# Substitutions in a minibinder against the TRIM60 B30.2/SPRY domain

The target is the B30.2/SPRY domain of human tripartite motif-containing protein 60 (TRIM60).

Target sequence: FSLPPQYSGLDRIIKPFQVDVILDLNTAHPQLLVSEDRKAVRYERKKRNICYDPRRFYVCPAVLGSQRFSSGRHYWEVEVGNKPKWILGVCQDCLLRNWQDQPSVLGGFWAIGRYMKSGYVASGPKTTQLLPVVKPSKIGIFLDYELGDLSFYNMNDRSILYTFNDCFTEAVWPYFYTGTDSEPLKICSVSDSE

Starting binder sequence: GQKELALKILIPFAKDRRFALMAMDRLDYAKELLEEGDIEEFIEIMKDLLYAAVVYAKYQDPNFKMEDVNVDSFTEEDLKEILEAVLKQ

This is the structural model for those sequences.
Amino acid sequence: FSLPPQYSGLDRIIKPFQVDVILDLNTAHPQLLVSEDRKAVRYERKKRNICYDPRRFYVCPAVLGSQRFSSGRHYWEVEVGNKPKWILGVCQDCLLRNWQDQPSVLGGFWAIGRYMKSGYVASGPKTTQLLPVVKPSKIGIFLDYELGDLSFYNMNDRSILYTFNDCFTEAVWPYFYTGTDSEPLKICSVSDSE
Amino acid sequence: GQKELALKILIPFAKDRRFALMAMDRLDYAKELLEEGDIEEFIEIMKDLLYAAVVYAKYQDPNFKMEDVNVDSFTEEDLKEILEAVLKQ
């Protein structure tokens, strides 16, 4: 038993910080198809023949948001639907982008996801299993850079899924990993909020 | 040998919290490619993962010599054995 979403106080707290995240085509792995409006991404087995870009993922089927965060509070929502695999969060530079490059810093990574047979997990010092009461199909992500808080909400019932509390020392980008099924990840538009 | 050293660096990389979810997904994909007979892409994925593991090993141990693992020297059969061993972990 839960109130309809429009009666939740959470929306009033987070909406002022909502950003219109869009996907950065130049970071997208060759097996990812990004929609024309840059709001949706899906995996296809067939690799696209695209130009090399040093920012592009070549190991993991992932893509970044275009927004770079180094201060402030930011909120975005992602529809995960019924996807069997997905990972969402933020990352710094990561050697898994391009295995032939040697980045100057081995980047940080803060994410939750649905992963194989493990269910829902958070990427911490140890993998933490999450046990949502309502199956999440839409994830809310709230970053408070100065406090070092990254919170994930199940927007289906407004429950908190996980909160990282860490010290961000470098800029972070939104991170999207689709797994290898063909169902999309979709970023919710800010202009549709009421 | 080379295969044993490759496993010694690949397993910790695939279990590191920062990379585990993504690395295991790519290893599972490599297994699917092998089962489907797409050997060229299987080799590409395995070599990609091993190169990433070499870089990871250097960051974990500054005394690690990246040239001690010659990723390009592994045969298709070597890579199959490495995949089977890492998936049993």

All structures and binding outcomes here are computed predictions, and none has been measured.

## 1. M24Y+Y29D

Suppose the binder carried M24Y+Y29D. Would it bind less well?

Prediction: No, about as well as before.

Both positions lie in the binder's second helix. Met24 rests against target Tyr115, which a tyrosine only grazes. Binder Tyr29 skims target Tyr43 and Arg45, whereas aspartate forms a salt bridge with target Lys85 and a hydrogen bond to Tyr177. Gains and losses may cancel. The starting design remains the template, the best design so far, on which each variant is built.

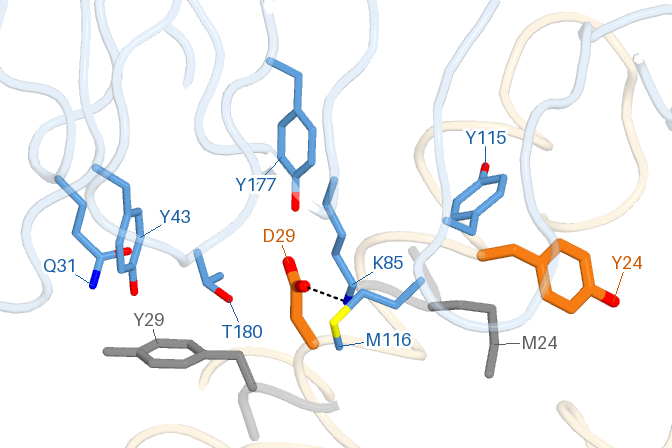
Y29D and M24Y near target Lys85, Tyr115 and Tyr177, with old side chains gray, new ones orange and target residues blue. Throughout, dashed lines are the polar contacts of just the one model drawn; some don't hold up in repeat predictions, and the text doesn't count them.

## 2. D25P+E32F

Is the D25P+E32F variant going to bind worse?

Prediction: Yes, worse.

In helix 2, binder Asp25 pairs its charge with target Lys85 and hydrogen-bonds to Tyr177, while binder Glu32 has no consistent partner. The variant cannot be placed reliably on the target. Proline removes the carboxylate and tends to disrupt helices, making it the likelier culprit, though the substitutions are not tested separately.

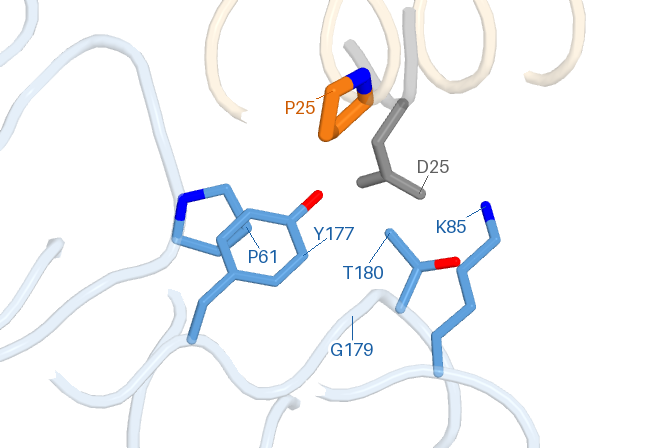
D25P laid onto the earlier design's pose, near target Lys85 and Tyr177.

## 3. R17P

Is the R17P variant a poorer binder than the template?

Prediction: No, it is a better one.

Binder Arg17, in the loop before helix 2, lies against target Gly124 and Pro125. Proline meets target Pro125 and Lys126, with a backbone hydrogen bond to Ser123. Further away, binder Tyr29 and Glu41 gain hydrogen bonds to target Arg45 and Gln31, respectively. The rigid ring may hold the loop in a shape that suits this surface. R17P is carried forward.

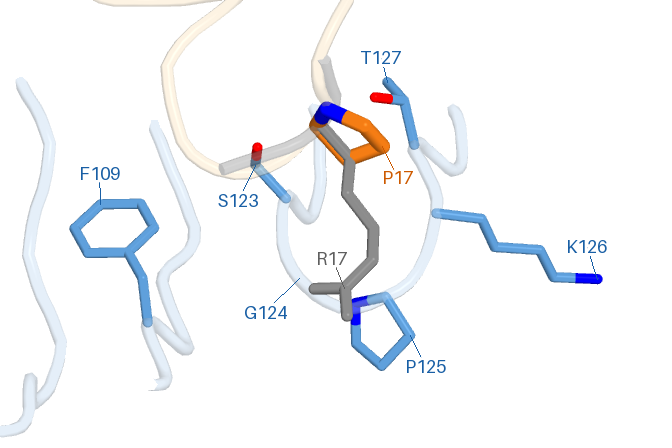
R17P beside target Ser123, Gly124, Pro125 and Lys126.

## 4. F13L+Y59A

Is F13L+Y59A worth synthesizing if the goal is tighter binding?

Prediction: Yes, it probably is.

In helix 1, binder Phe13 leans on target Leu96, which leucine hardly reaches. In helix 3, binder Tyr59 contacts target Val105, while alanine contacts Leu106 instead. These contacts do not explain the gain, and neither substitution can be credited alone. Both enter the template.

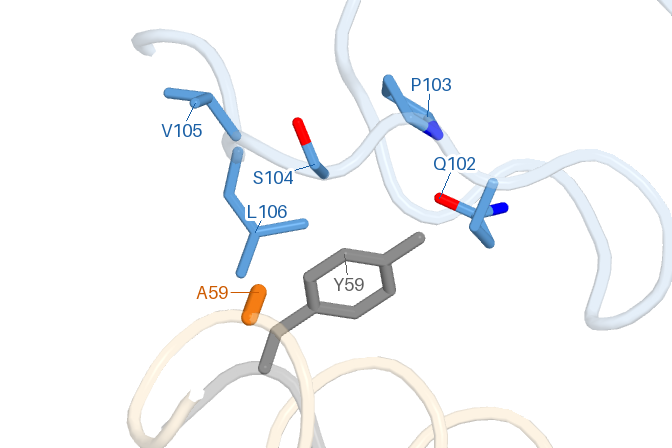
Y59A beside target Val105 and Leu106.

## 5. P17E

Does P17E weaken or strengthen the binder's grip?

Prediction: It weakens it greatly.

The binder's loop gives up the proline that sits against target Pro125, and no dependable bound arrangement emerges. Glutamate is flexible and charged, like the earlier arginine, so both comparisons suggest that this position benefits from proline's rigidity. Pro17 stays.

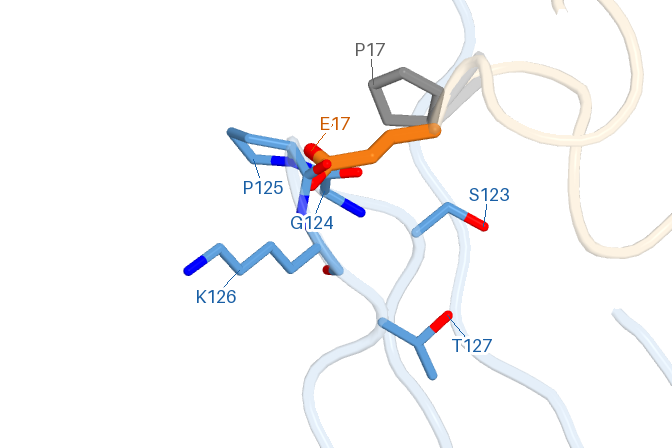
P17E laid onto the earlier design's pose, near target Ser123, Pro125 and Lys126.

## 6. M22Q

Suppose M22Q were present. Would the design become a poorer binder?

Prediction: No, a better one.

From helix 2, binder Met22 touches target Cys60 and Tyr177. Glutamine keeps both and also reaches target Ile87 and Phe109, although binder Met24 loses a backbone hydrogen bond to target Tyr115. Glutamine is similar in length but more polar, and the benefit may come from a fuller fit among these largely nonpolar residues. M22Q joins the template.

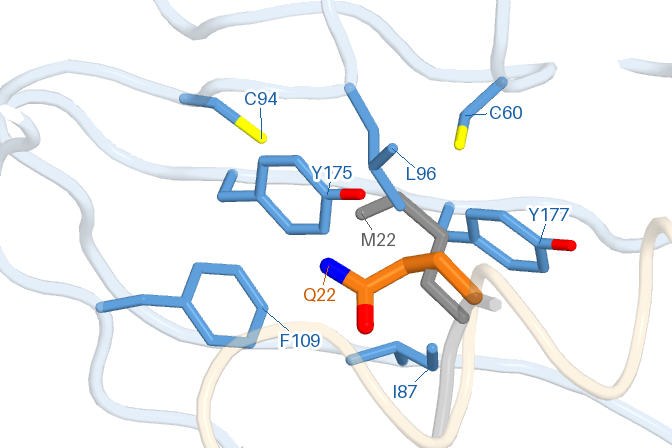
M22Q among target Cys60, Ile87, Phe109 and Tyr177.

## 7. Y29Q

Is the Y29Q variant going to bind worse?

Prediction: No, about equally well.

Binder Tyr29 now hydrogen-bonds to target Tyr43 and Arg45 and rests on Thr180. Glutamine preserves all but the Arg45 bond, so its amide seems an adequate stand-in. Meanwhile, binder Gln22 trades contact with target Phe109 for a hydrogen bond to Tyr175, and binder Leu21 loses target Ser123. The template keeps Tyr29.

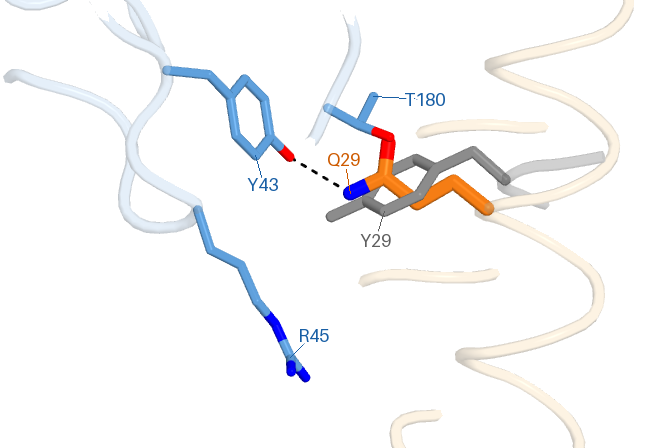
Y29Q beside target Tyr43, Arg45 and Thr180.

## 8. Y29T+Y56I

Is Y29T+Y56I a poorer binder than the template?

Prediction: Yes, a far poorer one.

The short threonine at binder position 29 still meets target Thr180 but loses the hydrogen bonds to Tyr43 and Arg45. In helix 3, isoleucine keeps binder Tyr56's contact with target Leu106 and adds Leu96, while binder Ala59 loses touch with target Leu106. The missing hydrogen bonds or the missing ring at position 56 could be responsible, and this variant cannot separate them. Neither substitution is kept.

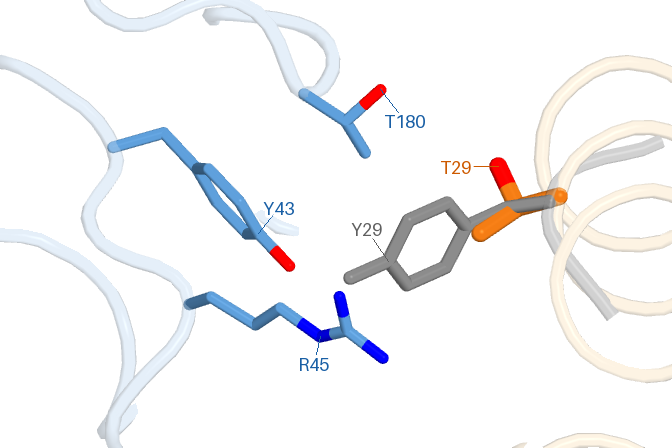
Y29T near target Tyr43, Arg45 and Thr180.

## 9. M24Y+R26W

Is M24Y+R26W worth making for tighter binding?

Prediction: No, it probably binds far worse.

In helix 2, binder Arg26 hydrogen-bonds to the backbone of target Val59 and lies along Cys60 and Pro61, while binder Met24 contacts target Tyr115. The variant has no trustworthy placement. Because M24Y is tolerated in variant 1, suspicion falls on tryptophan, whose bulky ring is a poor mimic of arginine's slender chain and polar tip. The template is unchanged.

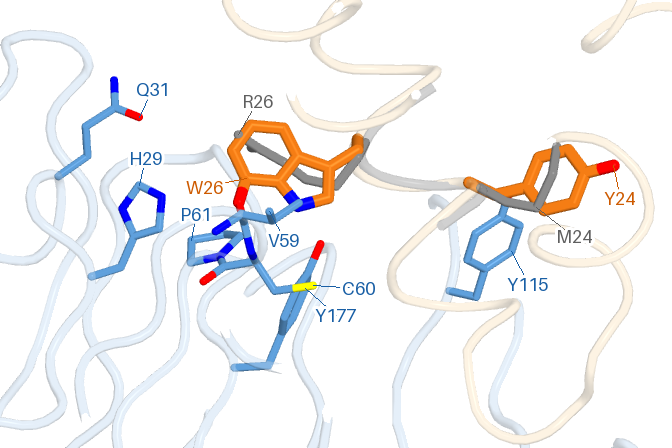
R26W and M24Y with target Val59, Cys60, Pro61 and Tyr115.

## 10. R18S

Does R18S loosen or tighten the binder's hold?

Prediction: It loosens it sharply.

Arg18, in the binder's loop, hydrogen-bonds to the backbone of target Gly107 and presses against Phe109. Serine bonds to the backbone of target Gly124 instead, and binder Tyr29 loses its bond to target Arg45. New contacts elsewhere, including binder Ala52 with target Trp99, apparently cannot replace arginine's long reach. Arg18 stays.

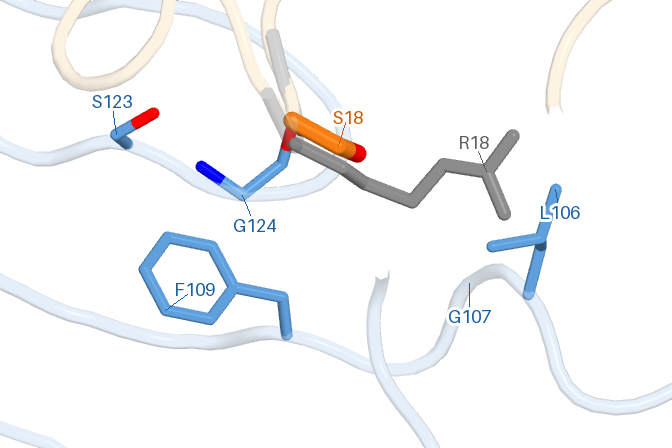
R18S with target Gly107, Phe109 and Gly124.

## 11. R26S+Q60F

Suppose the binder carried R26S+Q60F. Would it bind less well?

Prediction: Yes, far less well.

Binder Gln60, in helix 3, only brushes target Leu106, whereas binder Arg26 engages the target loop from Val59 to Pro61. The variant's bound position is uncertain, but serine is probably too short to fill that role. Together with variant 9, this points to a need for Arg26, although each includes another substitution. The template stands.

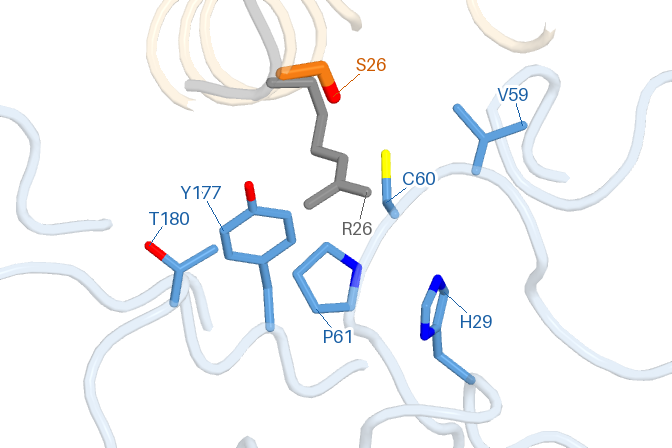
R26S laid onto the earlier design's pose, near target Val59, Cys60 and Pro61.

## 12. Y29T+Y56W

Is Y29T+Y56W going to bind worse?

Prediction: No, better.

Binder Thr29 again lacks tyrosine's hydrogen bonds and here only skims target Thr180. Binder Trp56 contacts target Leu106, as tyrosine does, while binder Leu21 loses target Val121 and Ser123. The contacts offer no clear reason for the gain. However, variant 8 differs only at position 56, so tryptophan is strongly favored over isoleucine there, perhaps because a broad ring covers the target's nonpolar loop better. Both substitutions are carried forward.

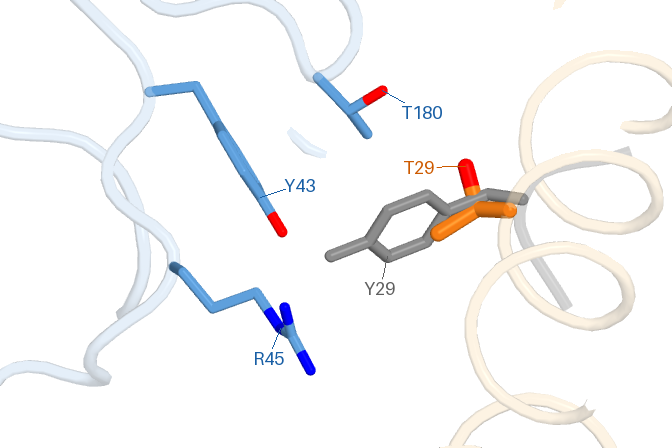
Y29T alongside target Tyr43, Arg45 and Thr180.

## 13. A23V+T29Y+A59Y

Is A23V+T29Y+A59Y a poorer binder than the template?

Prediction: No, it is a better one.

Binder Ala23, in helix 2, has no lasting contact, but valine reaches target Leu96. Restoring binder Tyr29 recovers the hydrogen bonds to target Tyr43 and Arg45. Binder Ala59 merely grazes target Ser104, whereas tyrosine lies against Val105 and Leu106. Nearby, binder Val55 switches from target Trp99 to Leu95. Fuller nonpolar packing and the recovered bonds may both contribute, and all three substitutions enter the template.

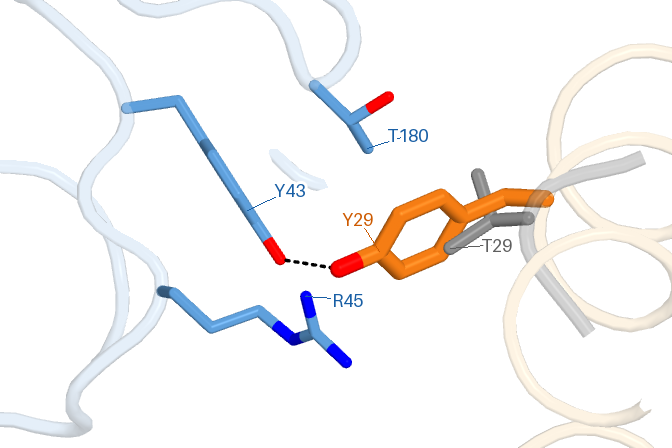
T29Y beside target Tyr43, Arg45 and Thr180.

## 14. F19Y+D48L

Is F19Y+D48L worth synthesizing for tighter binding?

Prediction: Probably not, as binding looks unchanged.

At binder position 19 in helix 2, either ring sits against target Leu95 and Leu96, so the hydroxyl seems to add little. In helix 3, leucine trades binder Asp48's hydrogen bond to target Trp99 for glancing contacts with target Tyr58, Val59 and Trp99. Binder Arg18 also loses its bond to target Gly107, suggesting that this bond alone does not explain variant 10. Neither substitution is kept.

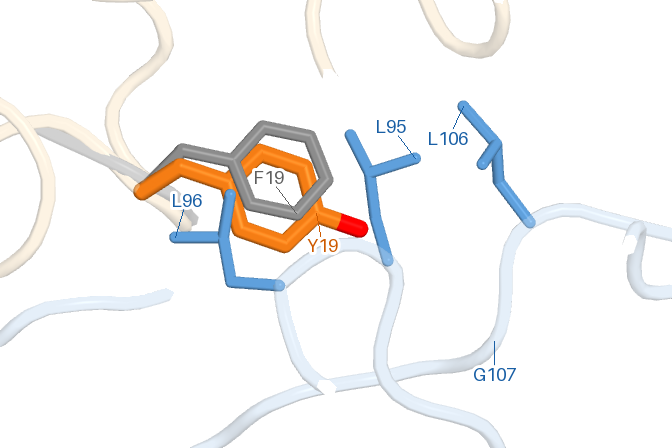
F19Y beside target Leu95 and Leu96.

## 15. Q22L+L33E+E41H

Does Q22L+L33E+E41H weaken or strengthen the grip?

Prediction: It weakens it greatly.

Leucine at binder position 22 loses glutamine's contacts with target Leu96 and Phe109. In helix 2, binder Glu33 forms a salt bridge with target Arg45, which Leu33 scarcely reaches. In helix 3, binder His41 keeps Glu41's hydrogen bond to target Gln31 but loses its salt bridge with Arg45. Binder Pro17, Arg18 and Asp28 also shed contacts, so the damage appears widespread and cannot be assigned to one substitution. The template stays as it is.

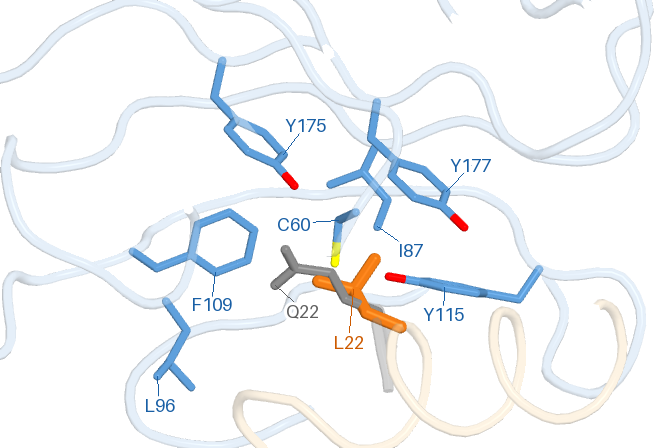
Q22L among target Cys60, Ile87, Leu96, Phe109 and Tyr177.

## The final design

Variant 13 is the best overall and is predicted to bind far better than the start. Its net changes are F13L+R17P+M22Q+A23V+Y56W.

Final sequence: GQKELALKILIPLAKDPRFALQVMDRLDYAKELLEEGDIEEFIEIMKDLLYAAVVWAKYQDPNFKMEDVNVDSFTEEDLKEILEAVLKQ

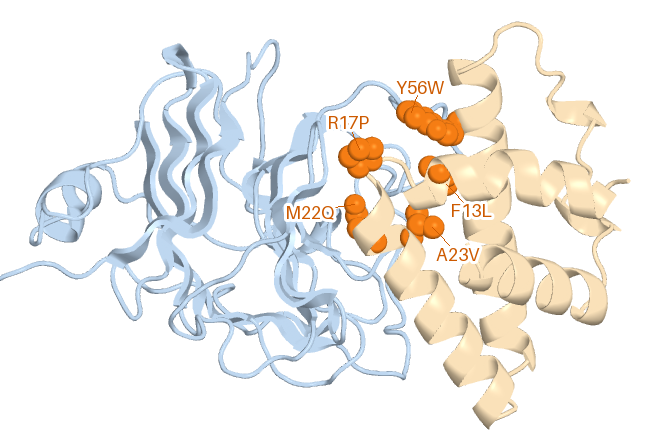
The final complex, with the target pale blue, the binder pale orange and side chains that differ from the start as orange spheres.

## What this target wants

The predictions favor an interface centered on the binder's second helix and the loop before it. That loop does best with a rigid Pro17 against target Pro125 and a long Arg18 reaching the target backbone. Along the helix, binder Gln22 is preferred to methionine, Asp25 pairs with target Lys85, and Arg26 bonds to the backbone of target Val59. Binder position 29 is more forgiving, with glutamine about matching tyrosine.

The target's Leu95, Leu96, Val105 and Leu106 are best covered by nonpolar and aromatic side chains, here binder Phe19, Val23, Trp56 and Tyr59.

The predictions argue against glutamate at binder position 17, serine at 18 and isoleucine at 56. Less directly, they also disfavor proline at 25, replacing Arg26, and the combination Q22L+L33E+E41H.